# Recognition of a Streptomyces PucR family regulator by a nanobody

The starting design is a 122-residue nanobody that rests all three of its CDR loops on the helices and adjoining loops of its target, a PucR family transcriptional regulator from an unclassified Streptomyces.

Target, possibly one domain of the protein: MPGITDEQAFKEAATRVVDLVFTDDDAYLDALPESVESAIATPLAEVYLALEEGRPLERLDRAVRLLVDVAGGVMSEMPPELADLLRELRFAGRGRT

Starting nanobody: EVQLVESGGGLVQPGGSLRLSCAASGFTRSLPYMSWVRQAPGKGLEWIGEIARYGGPEYNPSLKSLVTISRDNSKNTLYLQMNSLRAEDTATYYCTALRIGPGGGGRSITYWGQGTTVTVSS

Folding the sequences together gives this model.
Amino acid sequence: MPGITDEQAFKEAATRVVDLVFTDDDAYLDALPESVESAIATPLAEVYLALEEGRPLERLDRAVRLLVDVAGGVMSEMPPELADLLRELRFAGRGRT
Amino acid sequence: EVQLVESGGGLVQPGGSLRLSCAASGFTRSLPYMSWVRQAPGKGLEWIGEIARYGGPEYNPSLKSLVTISRDNSKNTLYLQMNSLRAEDTATYYCTALRIGPGGGGRSITYWGQGTTVTVSS
Repeated sequence: MPGITDEQAFKEAATRVVDLVFTDDDAYLDALPESVESAIATPLAEVYLALEEGRPLERLDRAVRLLVDVAGGVMSEMPPELADLLRELRFAGRGRT
Repeated sequence: EVQLVESGGGLVQPGGSLRLSCAASGFTRSLPYMSWVRQAPGKGLEWIGEIARYGGPEYNPSLKSLVTISRDNSKNTLYLQMNSLRAEDTATYYCTALRIGPGGGGRSITYWGQGTTVTVSS
């Protein structure tokens, strides 16, 4: 919907993805299919790092674009909640850059 | 927490080769990047290169022709292959790893091993 490309909504959508995957242990990562983990683990770590305080928003824009692109190839293999959050993140990022 | 243990250092003659290892333990799937850094006696830190958990290595351009970095995720081990060694490669070699933590960014931590010493001498 129009108006959800707001910087805060974008960051919140990205935060929901990284909070789902990166926990206090490796449990979520261990449970992912290897095809999903190998495709998205590095781009997802870049999203996490781009959310760190003091990082330019362009870094988050770039990291999310890559993540959404590579995730498209493995979407049918993902847990449904991760797929849903990635679709929300793609929507929140539309029209950026 | 995350522990990094380097090994494989020692005395080697000029022109020789050496392979360093770094064994990682603790939260190893949350280590998206590992790297090698060296420090020659009396000098500052010199970044050698890094490698993602899934992906190829990236190198300091001045060292690219001399080194190869690889990572074996099944053993949680990072490797540094060095060839055509010269006296200027004498240094302590450190393994580092970036750990991603919970929360929406800002909780990453860089861990360092204790280092392994390489001496290149006749």

Every structure and effect described here comes from computational prediction, not from measurement. Numbering is sequential along each chain and follows no antibody scheme.

The site combines acidic residues with a nonpolar patch. In the binder's CDR1 and CDR2, Arg29, Ser30, Tyr33 and Arg53 meet target carboxylates, while Tyr54 lies against a helix. In CDR3, Ile100 sits against target Phe22, Ala45 and Tyr48. Each candidate is compared with the parent sequence, meaning the best design so far.

## 1. Ser30Ile/Ile100Phe

For the Ser30Ile/Ile100Phe candidate, the predicted strength of binding shrinks. Isoleucine cannot supply the hydrogen bond from binder Ser30 to target Asp26, and phenylalanine may fit poorly where Ile100 meets target Phe22, Ala45 and Tyr48. The candidate cannot be placed reliably, and the two effects cannot be separated.

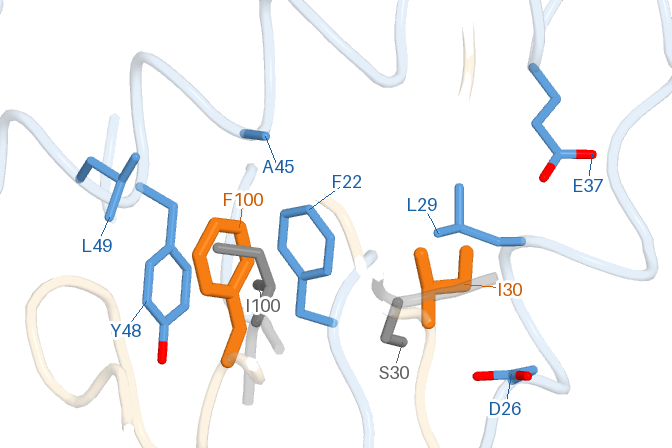
Ser30Ile and Ile100Phe near target Phe22, Asp26, Ala45 and Tyr48, with old side chains gray, new ones orange and target residues blue. Each close-up shows one of several predicted models, with close polar atoms joined by dashes; the text follows the consensus of the predictions, so the two can differ.

## 2. Arg29Leu/Tyr33Met

With Arg29Leu/Tyr33Met in place, predicted binding falls sharply. Binder Arg29 forms salt bridges with target Asp30 and Glu37, while Tyr33 hydrogen-bonds to target Glu46 and leans on Leu49. The new arrangement is uncertain, but neither nonpolar replacement can reproduce those bonds to carboxylates, which probably explains the loss.

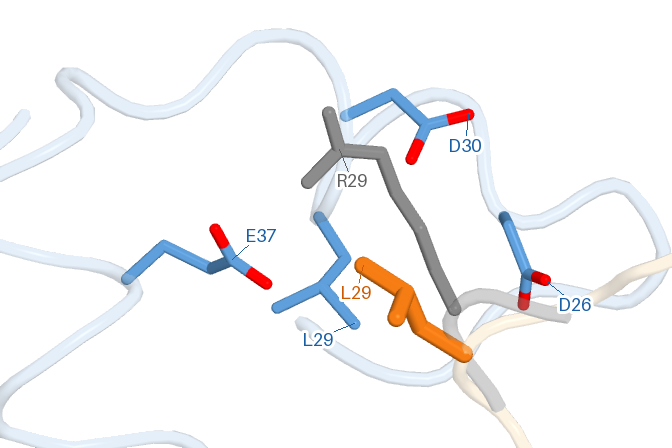
Arg29Leu beside target Asp26, Leu29, Asp30 and Glu37.

## 3. Tyr54Val/Pro102Ala

Tyr54Val/Pro102Ala leaves the modelled hold on the target looser than that of the parent sequence. Binder Tyr54 covers target Glu37, Ser38 and Ala41, and Pro102 rests on target Thr23 and Asp24. Both replacements are smaller, so lost packing is a plausible cause, although no dependable structure confirms it.

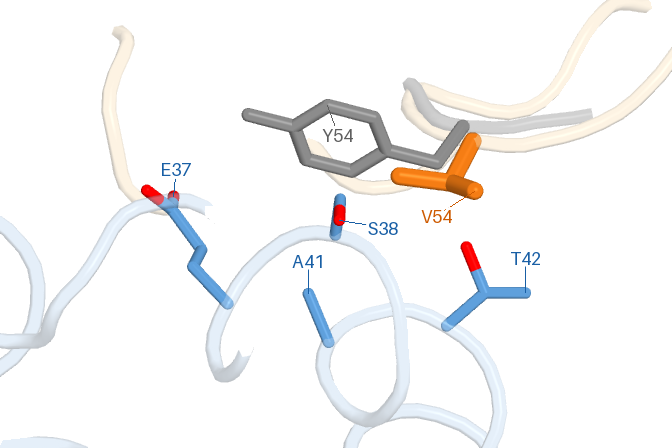
Tyr54Val, laid onto the parent pose, near target Glu37, Ser38, Ala41 and Thr42.

## 4. Ser108Gly

Consider Ser108Gly, which is predicted to worsen binding. Binder Ser108 donates a hydrogen bond to target Glu52. Glycine removes the hydroxyl and frees the backbone, and either change could contribute, since the candidate's position on the target is unresolved.

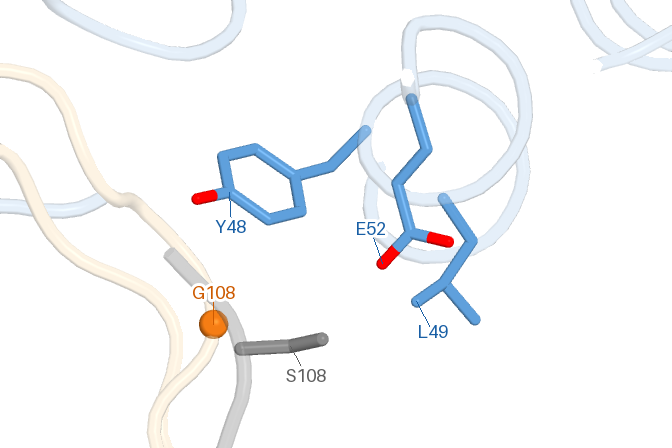
Ser108Gly beside target Tyr48, Leu49 and Glu52.

## 5. Arg53Leu/Glu58Asp

When Arg53Leu/Glu58Asp is introduced, the computed complex is much weaker, and its geometry is uncertain. Leucine cannot maintain the salt bridge from binder Arg53 to target Glu37. Binder Glu58 has no consistent contact with the target, making the arginine the likelier cause, though it is not tested alone.

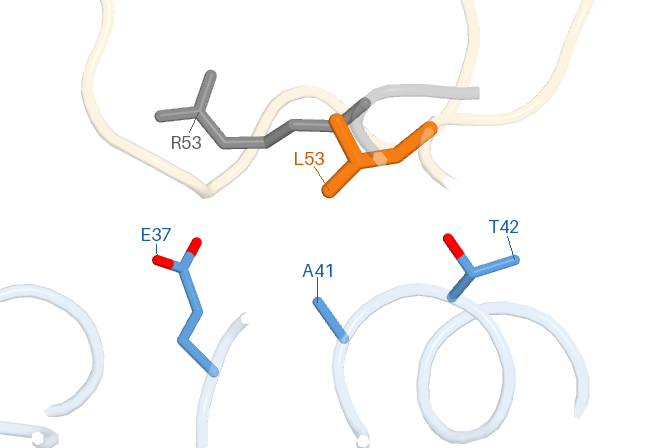
Arg53Leu beside target Glu37, Ala41 and Thr42.

## 6. Ile100Tyr

For the Ile100Tyr candidate, the expected strength of binding shrinks greatly, and no reliable placement emerges. The binder's branched isoleucine fits against target Phe22, Ala45 and Tyr48. Together with the earlier candidate carrying phenylalanine here, the result suggests that this patch accommodates a large, flat ring poorly, despite its own aromatic character.

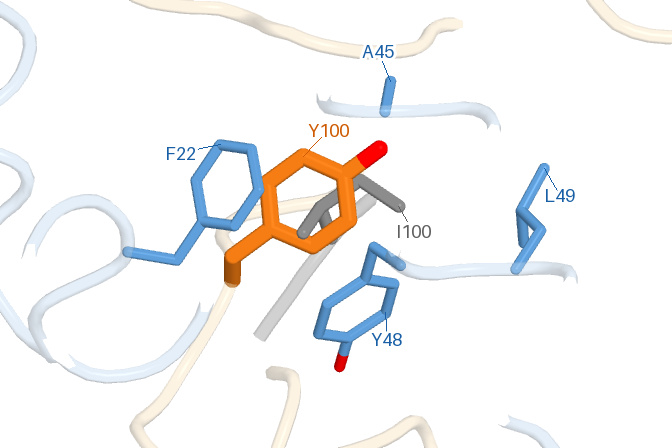
Ile100Tyr among target Phe22, Ala45, Tyr48 and Leu49.

## 7. Arg53Asn/Pro102Met

With Arg53Asn/Pro102Met in place, modelled binding falls steeply. Asparagine is polar, but lacks the charge and reach with which binder Arg53 engages target Glu37. Methionine replaces the proline ring beside target Thr23 and Asp24. The new contacts are unknown, but a second large loss involving Arg53 points toward its salt bridge.

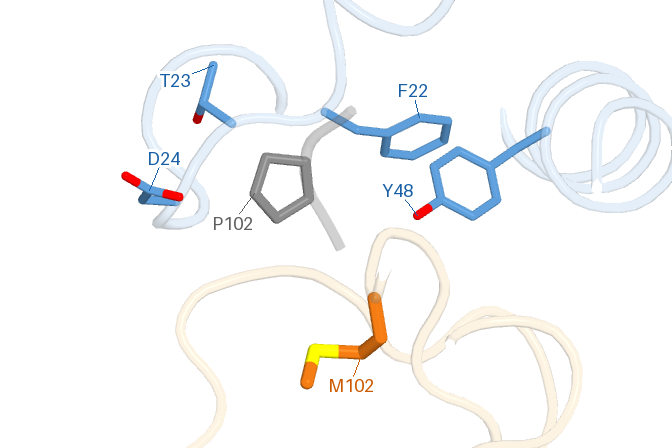
Pro102Met, laid onto the parent pose, near target Phe22, Thr23, Asp24 and Tyr48.

## 8. Arg107Gly

Arg107Gly leaves the predicted hold on the target about as it was. Binder residue 107 bonds to target Tyr48 through its backbone, and glycine keeps that bond, so this arginine's side chain appears dispensable. The starting design remains the parent sequence.

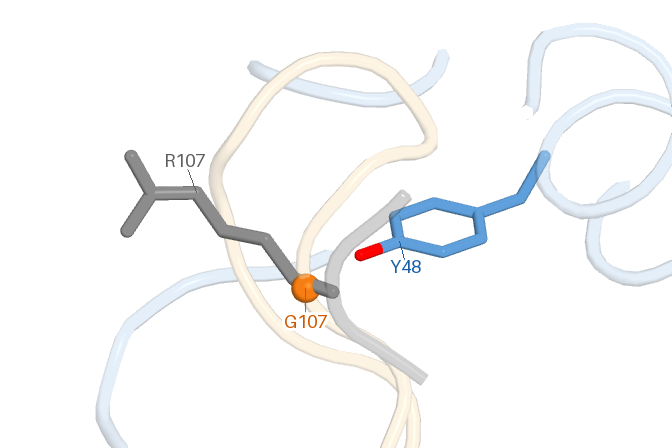
Arg107Gly beside target Tyr48.

## 9. Phe27Lys/Pro102Gln

Consider Phe27Lys/Pro102Gln, which is expected to improve binding. Where binder Phe27 lies against target Asp25, lysine forms a salt bridge with target Asp24, a natural match for this acidic loop. Gln102 trades proline's packing on target Thr23 and Asp24 for contact with Asp19 and hydrogen bonds to the target backbone at Asp19 and Phe22.

Elsewhere, binder Arg99 gains salt bridges with target Asp24 and Asp26. Against this, binder Thr28 and Gly104 lose backbone hydrogen bonds, and Glu1 approaches the like charge of target Asp24. Neither replacement can be credited alone, and both enter the parent sequence.

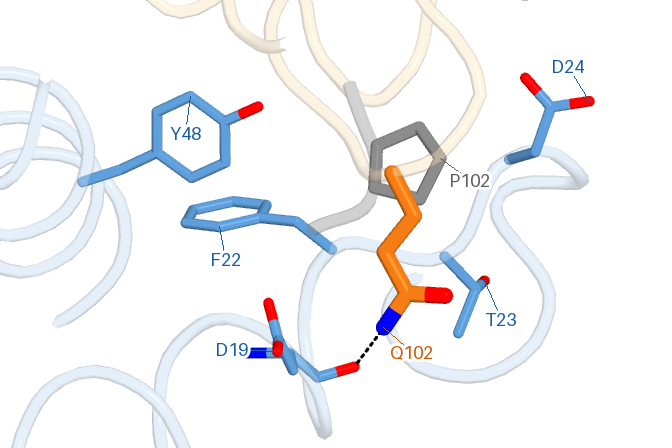
Pro102Gln near target Asp19, Phe22, Thr23 and Asp24.

## 10. Gly106Ile

When Gly106Ile is introduced, the predicted complex is tighter. The binder's glycine only grazes target Tyr48, whereas isoleucine lies against Tyr48, Leu51 and Glu52, probably burying more nonpolar surface. Binder Gly101 also gains a backbone bond with target Asp24, and Glu1 no longer sits near that charge, although Gln102 loses both its hydrogen bonds. Ile106 joins the parent sequence.

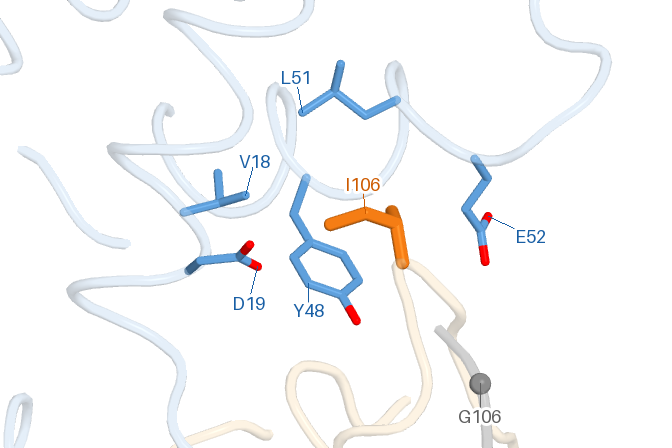
Gly106Ile near target Tyr48, Leu51 and Glu52, with the previous binder laid onto the new pose.

## 11. Gly101Asn

For the Gly101Asn candidate, the computed strength of binding drops sharply. The binder backbone here keeps its bond to target Tyr48 but loses the one to Asp24, and binder Lys27 also loses its bond to the Asp24 backbone. New packing of Gln102 on target Asp19 does not compensate. Glycine may permit a close approach that a side chain disturbs.

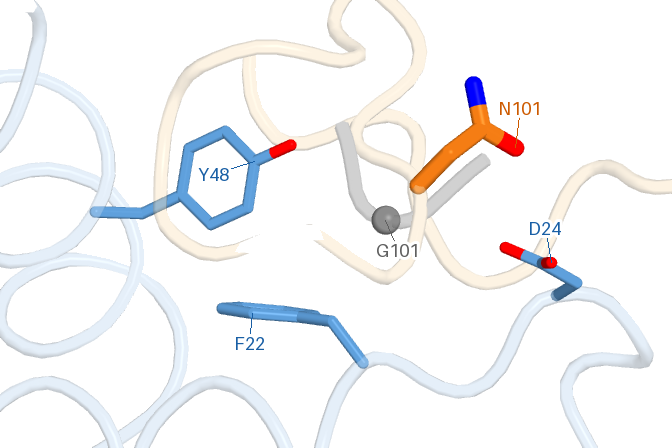
Gly101Asn among target Phe22, Asp24 and Tyr48.

## 12. Arg29Leu/Tyr54Ile

With Arg29Leu/Tyr54Ile in place, predicted binding falls a long way. Leucine forfeits the salt bridges from binder Arg29 to target Asp30 and Glu37, and isoleucine lacks both the ring of Tyr54 and the hydroxyl that now bonds to Glu37. With no trustworthy structure, the likely explanation is again the loss of partners for the target's carboxylates.

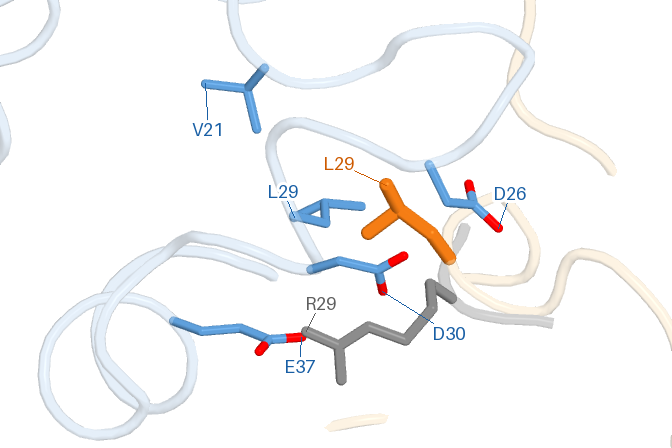
Arg29Leu, laid onto the parent pose, near target Asp26, Leu29, Asp30 and Glu37.

## 13. Pro32Leu

Pro32Leu leaves the modelled hold on the target far looser. Leucine retains proline's contact with target Ala45 and also reaches Phe22, but binder Tyr33 stops packing against target Glu46, and Gly101 loses its bond to target Asp24. The larger, less rigid residue appears to add one contact at its neighbours' expense.

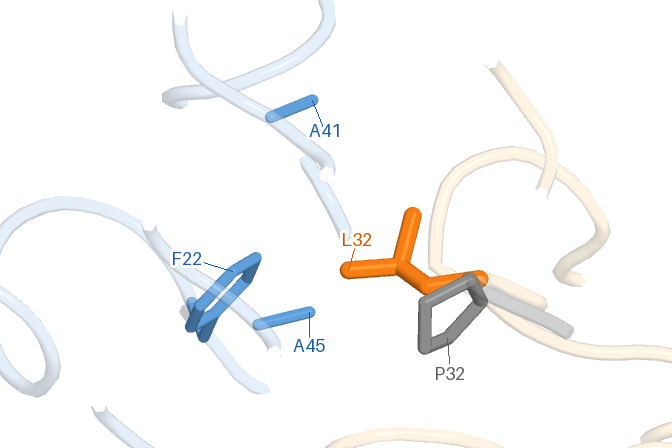
Pro32Leu beside target Phe22, Ala41 and Ala45.

## 14. Gly105Trp

Consider Gly105Trp, which is predicted to worsen binding greatly. Binder Gly105 only brushes target Tyr48, and the candidate has no dependable placement, so the contacts do not explain the result. The loop may need glycine's small size or flexibility.

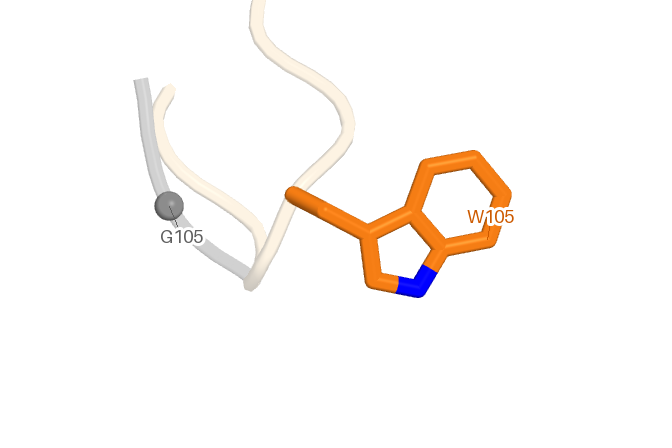
Gly105Trp, laid onto the parent pose, with no target residue near enough to draw.

## 15. Gly103Arg/Ile106Gln

When Gly103Arg/Ile106Gln is introduced, the modelled complex is weaker. Binder residue 103 goes from marginal contact with target Asp24 to a backbone hydrogen bond with Asp19, but the arginine forms no salt bridge. Gln106 bonds through its backbone to target Tyr48 and gives up isoleucine's packing on Tyr48, Leu51 and Glu52. That loss is the likelier cause, given the effect of Gly106Ile alone.

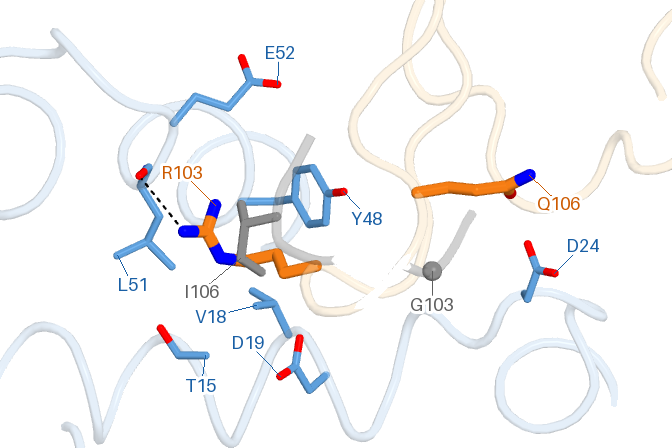
Gly103Arg and Ile106Gln near target Asp19, Asp24, Tyr48, Leu51 and Glu52, with the previous binder laid onto the new pose.

## 16. Ser30Trp

For the Ser30Trp candidate, the predicted strength of binding declines. Tryptophan reaches target Phe22, Leu29 and Ala41 but sacrifices serine's hydrogen bond to Asp26. Binder Arg29 loses its backbone bond to that aspartate too, while Arg99 and Gly101 lose bonds to target Asp24 and Gly103 gains one. The added packing apparently cannot repay the disruption to this polar network.

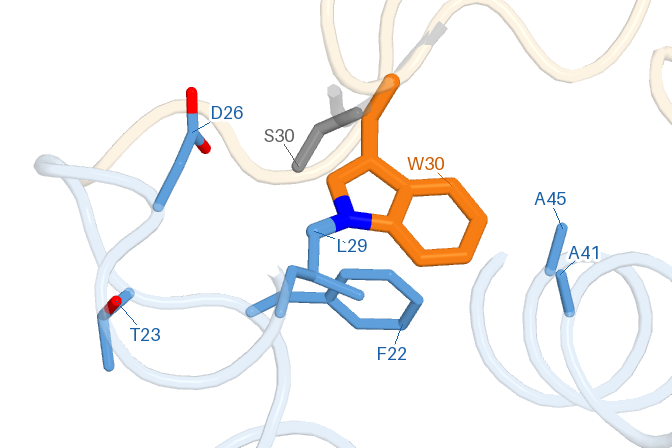
Ser30Trp among target Phe22, Asp26, Leu29 and Ala41.

## The resulting design and the target's preferences

The best design is Phe27Lys/Pro102Gln/Gly106Ile, from candidate 10. It is predicted to bind far better than the starting design, with moderate confidence in the modelled interface.

Final nanobody: EVQLVESGGGLVQPGGSLRLSCAASGKTRSLPYMSWVRQAPGKGLEWIGEIARYGGPEYNPSLKSLVTISRDNSKNTLYLQMNSLRAEDTATYYCTALRIGQGGGIRSITYWGQGTTVTVSS

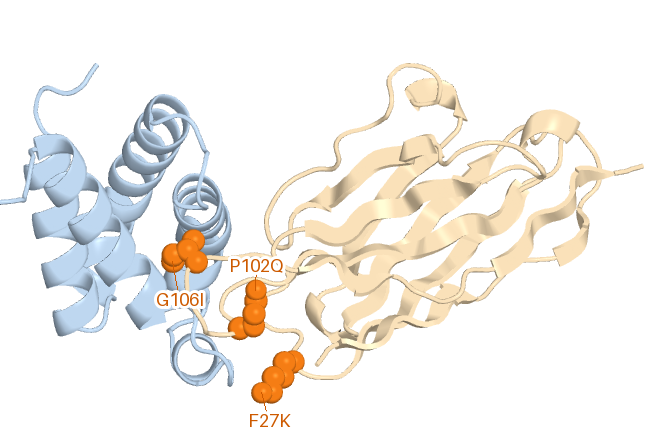
The whole final complex, with the target pale blue, the binder pale orange and the side chains that differ from the start as orange spheres.

The predictions favor positive charges and hydrogen-bond donors that reach the target's acidic residues. Binder Lys27 and Arg99 engage target Asp24 and Asp26, Arg29 pairs with target Asp30, and both Arg29 and Arg53 pair with target Glu37. The hydroxyls of binder Ser30, Tyr33, Tyr54 and Ser108 meet target Asp26, Glu46, Glu37 and Glu52, respectively. Several of these positions change only in pairs, and Arg99 never changes, so their individual weights are uncertain.

On the nonpolar patch, the predictions favor moderately sized aliphatic side chains: binder Pro32 on target Ala45, Ile100 against target Phe22, Ala45 and Tyr48, and Ile106 against target Tyr48 and Leu51. Glycine is preferred to the replacements tried at binder positions 101 and 105, whereas position 107 can do without its side chain.

The changes to avoid, on these predictions, are removing the partners of target carboxylates, placing an aromatic ring at binder position 100, and adding bulk at positions 30, 32, 101 or 105, where even a new contact can cost more than it returns.